A nanobody against a PepSY domain-containing protein from Rhodospirillales

The starting design was a 116-residue nanobody that sat across the end of a helix, a strand and the adjoining loops of its target, a PepSY domain-containing protein from Rhodospirillales. All structures and effects on binding described here came from computation, and none was measured.

Target sequence: MMTRSIRILAALASLSFAAPAFAADLCKPADGPAKPESEIRAMLEGQGYQIRKIATEDGCIEMKGTDKAGKRAEVYVHPVTGEIVKVK

Starting nanobody: QVQLVESGGGLVRTGGSLRLSCAASGSSLGSYPRKWYRQAPGLQREWIATIMRNGFTFYASSVEGRFTGSRENEETVYLYLNNLEPEDTAVYYCEVKIIETEVSYWGQGTQVTVSS

Backbone model:
């Protein structure tokens, strides 16, 4: 009488919680198309900004230039909503 | 050579009006905003108006409703000073900033004196 006990080893898959190692984007993703750069430029110039350059930063459109009073400004605009989310 | 010249200052009584002009010489300046500042004795220079290339104008709260900026052409802008008060006594300057290089050019200023 040979009783073979088959031990089934269930491999427990370890779910490692990797903490996200990223800084949160200032401009969070949103549904819908990004606004054209020309629209963002017109809006900023309509508030008195003199634009030196525009780039992408932290999920935002970042404008570097001066404000209406001639002070150095960095303006962050949400690409989908067109809202100014930060001014430095 | 970029050069700005302010003119039109003078002595005026309280409630009076003046028209200042800012003439720029040098190529390609009409594409930049023209800004007005003033400096009273012992105070910091104060921004008062901006005239954008597209004709939009912006004012400091201290002068809004009394001062009006306009652009005559690419070289010349005006600042109309109305309902003047003794506190408006200052040297008035205009500026153009070449935004690509961040270099500012200033005029020598024009004196405005408002008597009681």
């Amino acid at each position: 009488m040979m009783t073979r006990s088959i031990r089934i080893l269930a491999a427990l898959a370890s779910l490692s919680f990797a903490a996200p190692a990223f800084a949160a984007d200032l401009c969070k993703p949103a549904d819908g198309p990004a606004k054209p750069e020309s629209e963002i430029r017109a809006m900023l110039e309509g508030q008195g900004y003199q634009i030196r350059k525009i780039a992408t930063e932290d999920g935002c459109i970042e404008m570097k230039g001066t404000d209406k009073a001639g002070k150095r400004a960095e303006v962050y605009v949400h690409p989908v909503t067109g809202e100014i989310v930060k001014v430095k | 050579q970029v050069q700005l010249v302010e003119s039109g200052g003078g002595l005026v009584r309280t409630g009076g009006s003046l028209r200042l002009s800012c003439a720029a010489s040098g190529s390609s300046l009409g594409s930049y905003p023209r800004k007005w500042y003033r400096q009273a004795p012992g105070l910091q220079r104060e921004w008062i108006a901006t005239i954008m290339r597209n004709g939009f104008t912006f004012y400091a709260s201290s002068v809004e409703g009394r001062f009006t900026g306009s652009r005559e052409n690419e070289e010349t802008v005006y600042l109309y000073l109305n309902n003047l008060e003794p506190e408006d006594t200052a040297v008035y300057y205009c500026e153009v900033k070449i935004i690509e290089t961040e270099v500012s050019y200033w005029g020598q200023g024009t004196q405005v004196t408002v008597s009681s």

Numbering runs sequentially along each chain and follows no antibody scheme. The nanobody's CDR2 covered the end of the helix, with Phe56 against target Gly46, Met52 against Gly48, Arg53 paired with Glu45, and Phe58 spanning Gly46, Gln47, Gly48 and Lys68. In the target's Thr66 to Gly70 loop, the backbone of Lys68 was hydrogen-bonded to nanobody Thr50 and framework Trp47, and that of Ala69 to framework Tyr37. On the strand, target Gln50 met Pro33 and Lys35 of CDR1 and the backbone of Lys97 in CDR3. Further along CDR3, Ile99 lay beside target Gln50, Ile51 and Arg52, and Glu102 formed a salt bridge with that arginine. Each variant was made by substitution in the working design, meaning the best nanobody up to that point.

Variant 1. T101E increased predicted affinity and was carried forward. Neither the threonine nor the glutamate at this CDR3 position made a lasting contact with the target, so the contacts did not explain the gain. A longer-range attraction to basic target residues such as Arg52 was possible, but only as an inference.

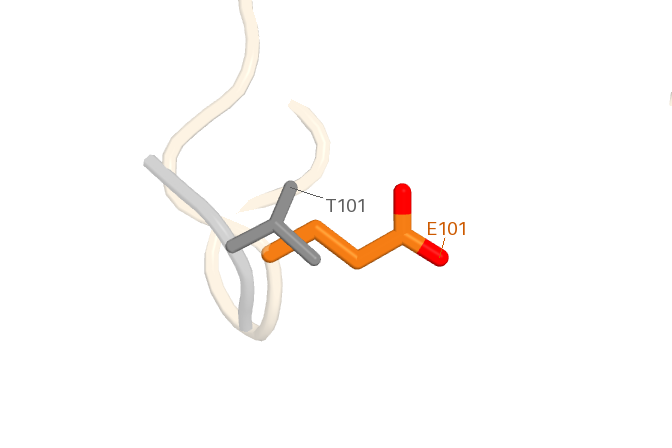
T101E, with no target residue near enough to draw; close-ups show the old side chain in gray, the new one in orange and any target residues in blue. Each close-up shows one of several predicted models, with close polar atoms joined by dashes; the description keeps to bonds found in a majority of the models.

Variant 2. With F56Y, predicted binding was essentially unchanged, and Phe56 stayed. Both rings rested against target Gly46 at the end of the helix. The added hydroxyl found no steady partner, so the tyrosine apparently did the same job as the phenylalanine.

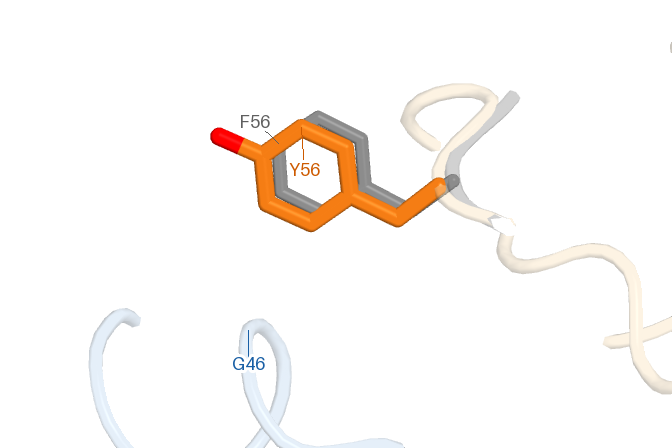
F56Y beside target Gly46.

Variant 3. T50V made predicted binding much weaker and was dropped. Thr50 had hydrogen-bonded to the backbone of target Lys68, whereas the variant could not be placed reliably on the target. Valine has nearly the shape of threonine but carries a methyl in place of the hydroxyl, which pointed to the hydrogen bond as the important feature.

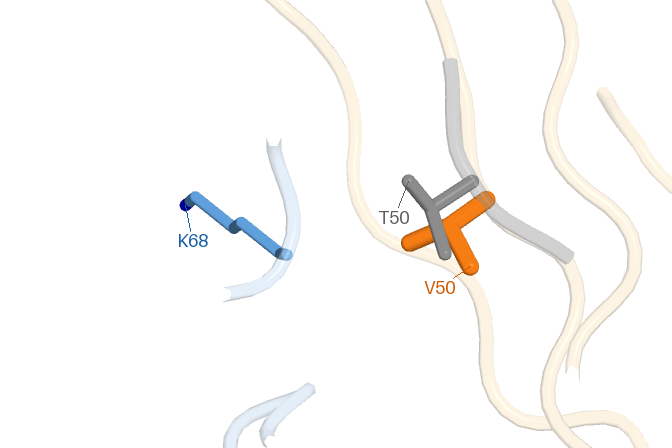
T50V with target Lys68.

Variant 4. F58K sharply decreased predicted affinity and was not kept. In the working design, the ring lay against target Gln47, Gly48 and Lys68; with lysine, no dependable binding mode emerged. Glycine leaves the backbone exposed for a flat ring to cover. A flexible, charged chain probably covered it poorly, and may also have been repelled by target Lys68.

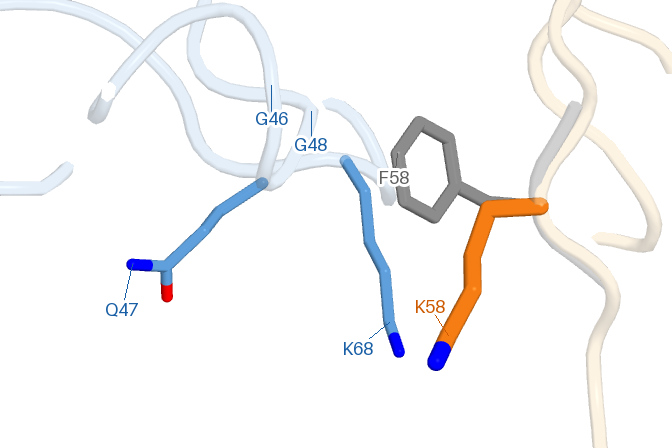
F58K laid onto the earlier design's pose, with target Gly46, Gln47, Gly48 and Lys68.

Variant 5. For P33T+F58G, predicted binding was far weaker, and the pair was discarded. Pro33 had touched target Gln50 and Phe58 had covered the patch around Gly48, but the new complex was too uncertain to interpret. Removing the whole side chain at position 58 was a plausible cause, although its effect could not be separated from that of replacing the proline.

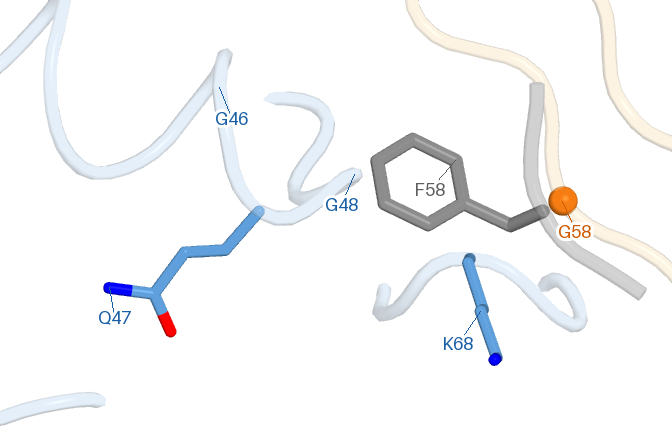
F58G with target Gly46, Gln47, Gly48 and Lys68.

Variant 6. F56L+F58L produced a large decrease in predicted affinity, so both phenylalanines remained. Leu56 still reached target Gly46, while Leu58 held on to Lys68 and lost Gln47 and Gly48. That pattern suggested that leucine, though hydrophobic, lacked the breadth needed at position 58. Neither substitution was tested alone.

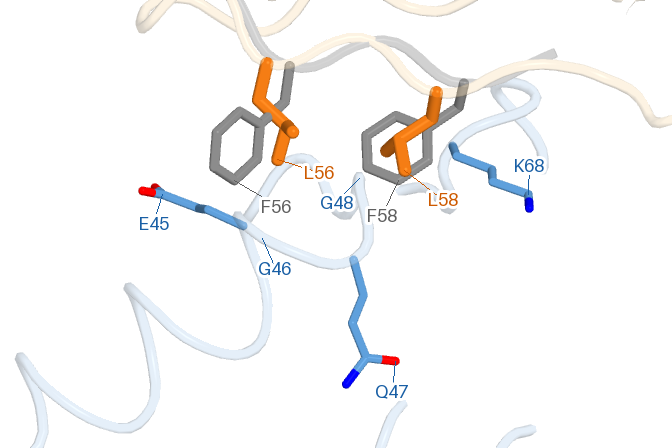
F56L+F58L with target Glu45 through Gly48 and Lys68.

Variant 7. P33I greatly weakened predicted binding and was set aside. Proline had sat against target Gln50, and the isoleucine variant had no well-defined position on the target. Proline is compact and restricts its own backbone, so a bulkier, branched residue may have crowded the glutamine or altered the shape of CDR1.

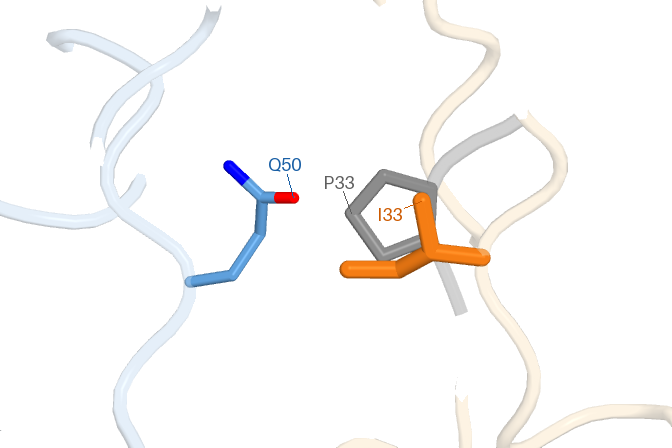
P33I beside target Gln50.

Variant 8. Y32T+K97I left predicted affinity about level, and the working design stood. Position 32 only grazed target Gln50 with either side chain. Ile97 kept the backbone hydrogen bond to Gln50 and the contact with Thr66, and also reached target Gly70. Nearby, nanobody Lys35 exchanged its hydrogen bond to Gln50 for one to the backbone of target Lys68, and Ile99 picked up target Gly65. These gains and losses may have offset each other.

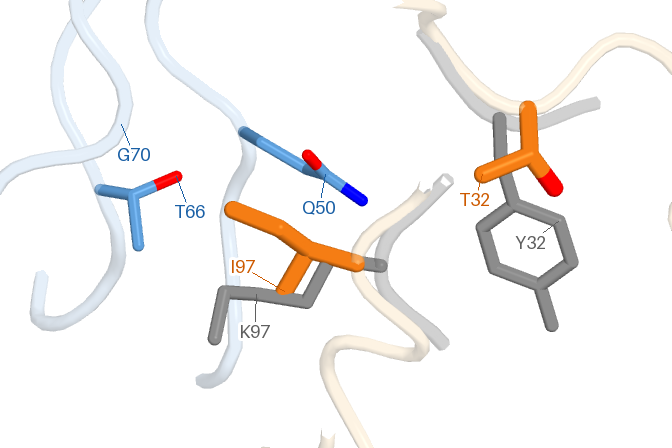
Y32T+K97I with target Gln50, Thr66 and Gly70.

Variant 9. K97L strengthened predicted binding and joined T101E in the working design. The hydrogen bond to target Gln50 survived, as it came from the nanobody's main chain. The packing shifted, however: lysine had leaned on target Thr66, whereas leucine lay against Gln50 itself. A closer fit of an uncharged side chain around this central glutamine was a reasonable explanation.

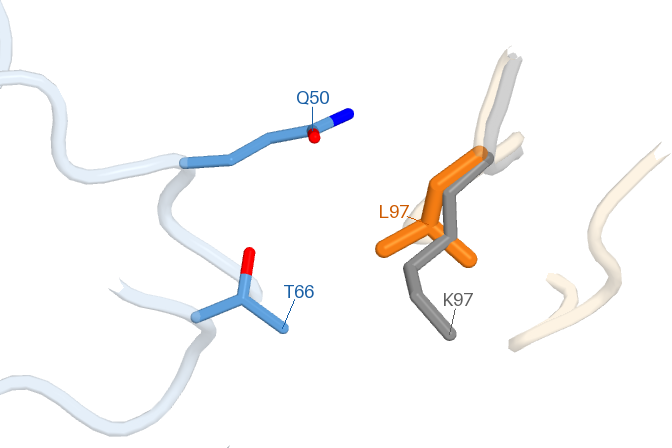
K97L with target Gln50 and Thr66.

Variant 10. After P33H+T50E, predicted affinity fell steeply, and neither substitution was retained. No trustworthy arrangement of the complex was found. Larger side chains had replaced both the proline next to target Gln50 and the threonine bonded to the Lys68 backbone. Each position had already proved sensitive on its own, so either change could have been responsible.

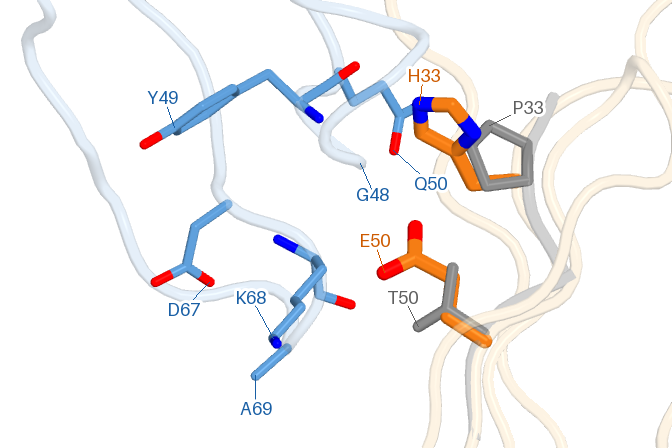
P33H+T50E laid onto the earlier design's pose, with target Gly48 through Gln50 and Asp67 through Ala69.

Variant 11. I99S decreased predicted affinity, and Ile99 was kept. Serine still touched target Gln50 and Arg52, as isoleucine did in the working design, and it added a hydrogen bond to the backbone of Ile51. Elsewhere, nanobody Lys35 lost contact with target Ala69. A polar group must give up water to make such a bond, and the net return was perhaps too small to replace the bulk of a branched side chain.

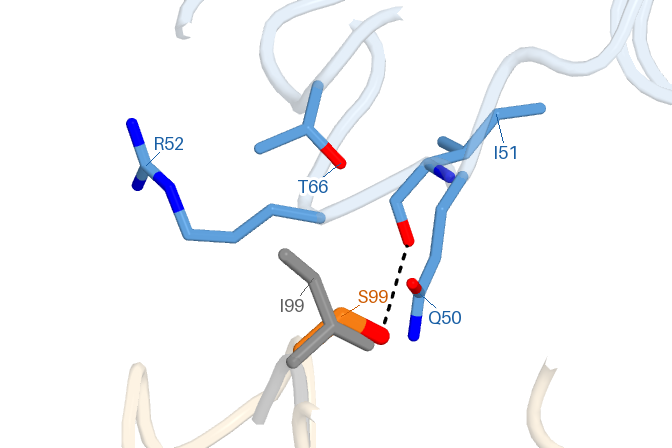
I99S with target Gln50, Ile51, Arg52 and Thr66.

Variant 12. P33I+T50S gave much weaker predicted binding and went no further. The variant's placement was unreliable, leaving it unknown whether serine could preserve the threonine's hydrogen bond to target Lys68. P33I, next to target Gln50, had been very damaging alone, so this result said little about serine at position 50.

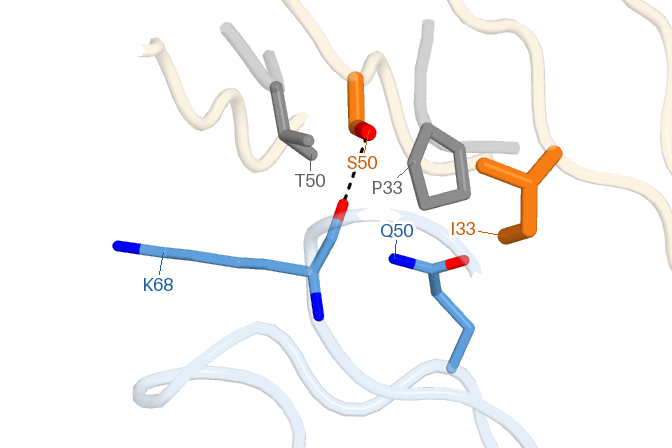
P33I+T50S with target Gln50 and Lys68.

Variant 13. With L29V+F56K, predicted affinity increased, and both substitutions entered the working design. Position 29 in CDR1 had no persistent target contact before or after. At position 56, the ring's packing against target Gly46 gave way to a hydrogen bond between lysine and the Gly46 backbone. Carbonyls at the C-terminal end of a helix often lack partners and suit a positively charged donor. That made Lys56 the likelier contributor, though an indirect effect of Val29 could not be excluded.

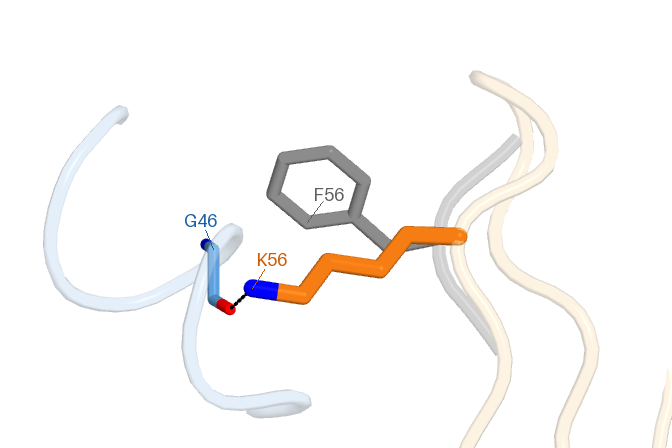
F56K beside target Gly46.

Variant 14. F58Y+I99E weakened predicted binding severely, and the pair was dropped. The model gave no credible view of the new contacts. Tyrosine added a hydroxyl to the ring that had fitted against target Gln47, Gly48 and Lys68, while glutamate put a charge where isoleucine had met target Ile51 and Arg52. Either polar group might have been hard to accommodate, and the nearby arginine did not rescue the combination.

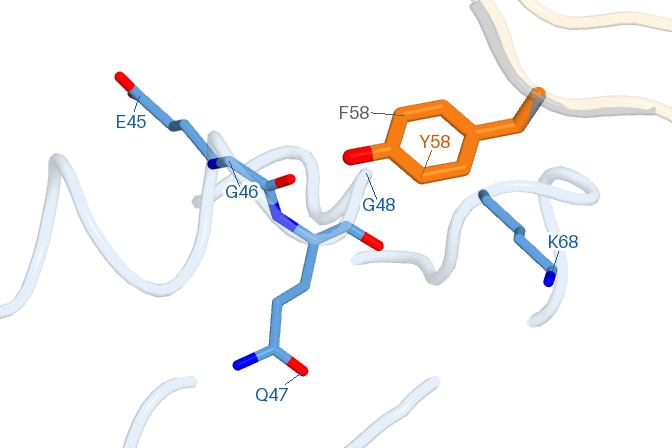
F58Y laid onto the earlier design's pose, with target Glu45 through Gly48 and Lys68.

Variant 15. Y32H+F58M lowered predicted affinity and was not adopted. Histidine, like tyrosine, merely brushed target Gln50, and Met58 retained the ring's contacts with target Gln47, Gly48 and Lys68. Nanobody Leu97 gained a contact with target Thr66, but Glu102 lost its salt bridge to Arg52. The decrease could have reflected that loss or the greater flexibility of methionine, and could not be assigned to either substitution.

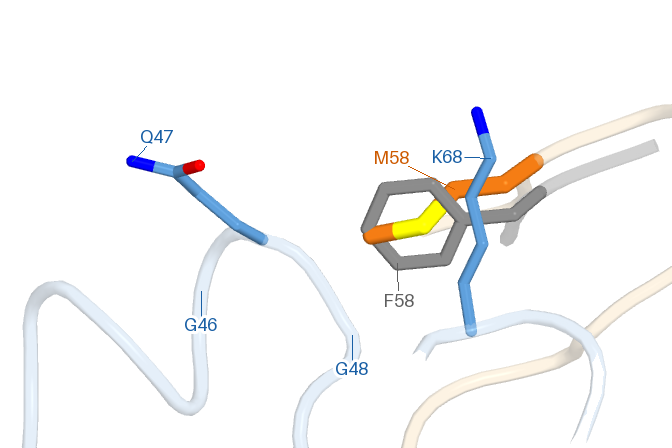
F58M with target Gly46, Gln47, Gly48 and Lys68.

Variant 16. P33I, now made in the updated working design, again caused a large decrease in predicted affinity and was rejected. This time the contacts could be read. Ile33 still touched target Gln50, nanobody Met52 now did too, and Lys56 and Phe58 settled against target Gly46. However, the hydrogen bonds from Tyr37 to the Ala69 backbone and from Lys56 to the Gly46 backbone disappeared, along with the contact between Lys35 and Ala69. The larger residue seemed to shift the whole binding face, with extra packing a poor exchange for those bonds.

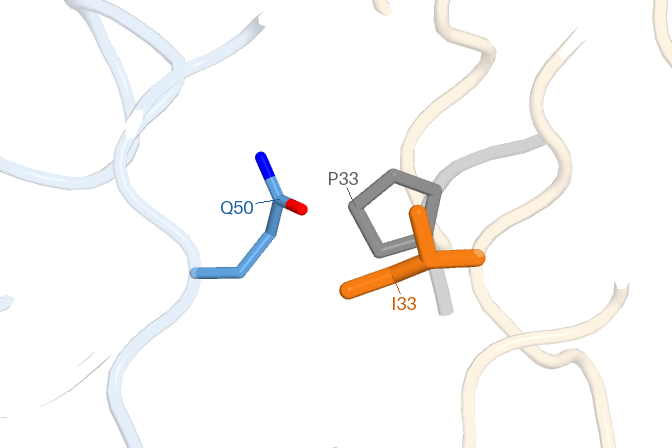
P33I with target Gln50.

Variant 17. I99T made no appreciable difference to predicted binding, so isoleucine stayed. Threonine gave up the contact with target Ile51, kept Arg52 and hydrogen-bonded to Gln50. Nanobody Arg53 regained its salt bridge to target Glu45, while Glu102 lost its own to Arg52. Since serine had fared worse here, the branching that threonine shares with isoleucine may have mattered, although the exchange of salt bridges complicated the comparison.

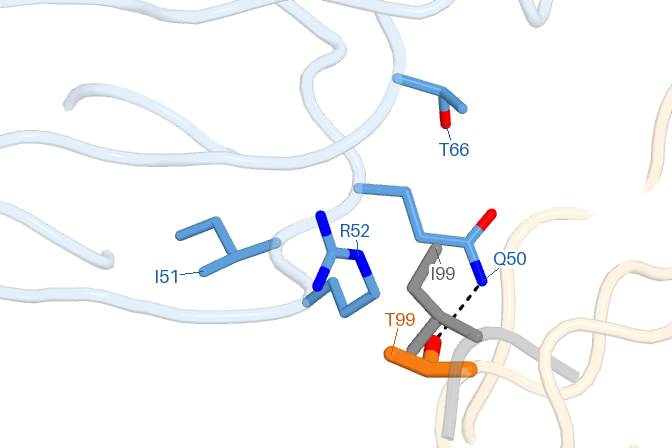
I99T with target Gln50, Ile51, Arg52 and Thr66.

Variant 18. With Y32F+K35Q, predicted binding became far weaker, and the working design was unchanged. The variant had no convincing docked position. Tyr32 had been marginal to the interface, whereas Lys35 had hydrogen-bonded to target Gln50 and lain against Ala69 and Gly70, linking strand and loop. The shorter, neutral glutamine was therefore the more likely cause, but it was never tested separately.

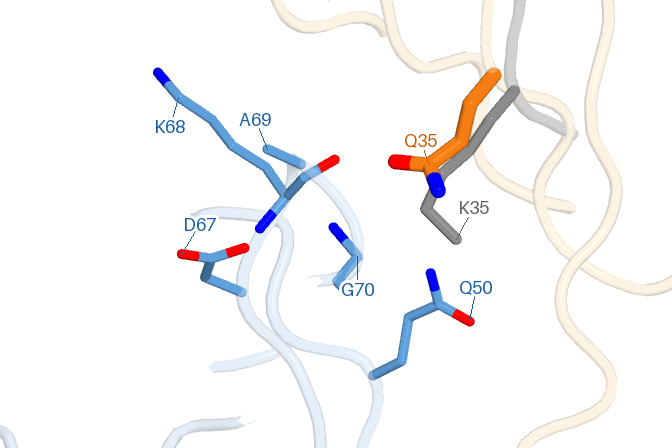
K35Q with target Gln50 and Asp67 through Gly70.

Variant 19. T50E decreased predicted affinity by a wide margin and was discarded. Threonine had bonded to the backbone of target Lys68, and with glutamate the complex could not be modelled with confidence. A carboxylate cannot donate a hydrogen bond to a backbone carbonyl, and it is costly to bury. Together with T50V, this suggested a need for a small hydroxyl-bearing side chain.

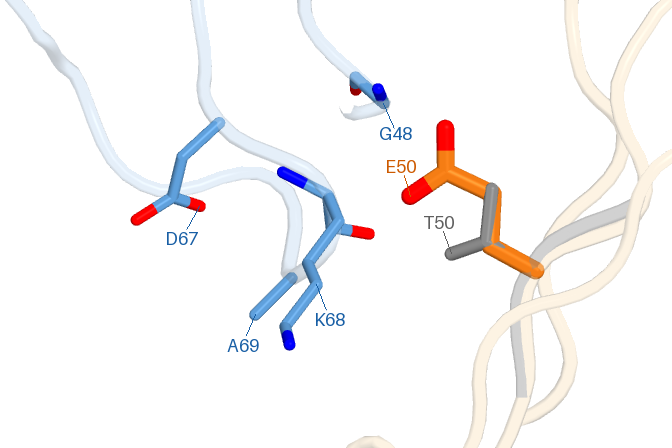
T50E laid onto the earlier design's pose, with target Gly48, Asp67, Lys68 and Ala69.

The best design overall carried L29V+F56K+K97L+T101E. Its predicted binding was much stronger than that of the starting nanobody, and its interface was modelled with confidence.

Final nanobody: QVQLVESGGGLVRTGGSLRLSCAASGSSVGSYPRKWYRQAPGLQREWIATIMRNGKTFYASSVEGRFTGSRENEETVYLYLNNLEPEDTAVYYCEVLIIEEEVSYWGQGTQVTVSS

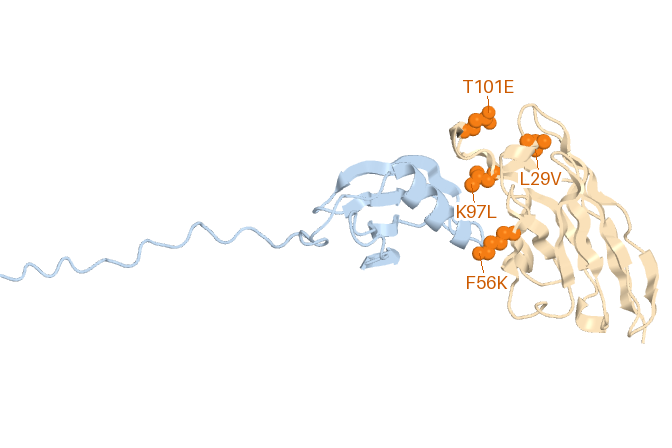
The whole final complex, with the target in pale blue, the nanobody in pale orange and the side chains that differ from the start as orange spheres.

For this target, the predictions favored a binder that hydrogen-bonded to exposed backbone and fitted closely around Gln50. Nanobody Thr50 and Tyr37 bonded to the target loop at Lys68 and Ala69, and Lys56, which arrived together with Val29, bonded to the helix end at Gly46. Around target Gln50, the preferred set was a compact Pro33, a long hydrogen-bond donor in Lys35, and Leu97, which contributed through both main chain and side chain. The flat, nonpolar ring of Phe58 suited the surface formed by target Gln47, Gly48 and Lys68. Along the strand, a branched isoleucine or threonine served at nanobody position 99, with Glu102 pairing with target Arg52 in the final design and Glu101 helping without direct contact.

The predictions argued against removing the hydroxyl at nanobody position 50, putting a bulky residue at 33, placing lysine at 58 or shrinking 99 to serine. Every other replacement of Phe58, and the replacement of Lys35, also came with weaker predicted binding, though only in paired substitutions. What they favored was keeping Pro33, Lys35, Thr50 and Phe58 intact and adjusting the positions around them.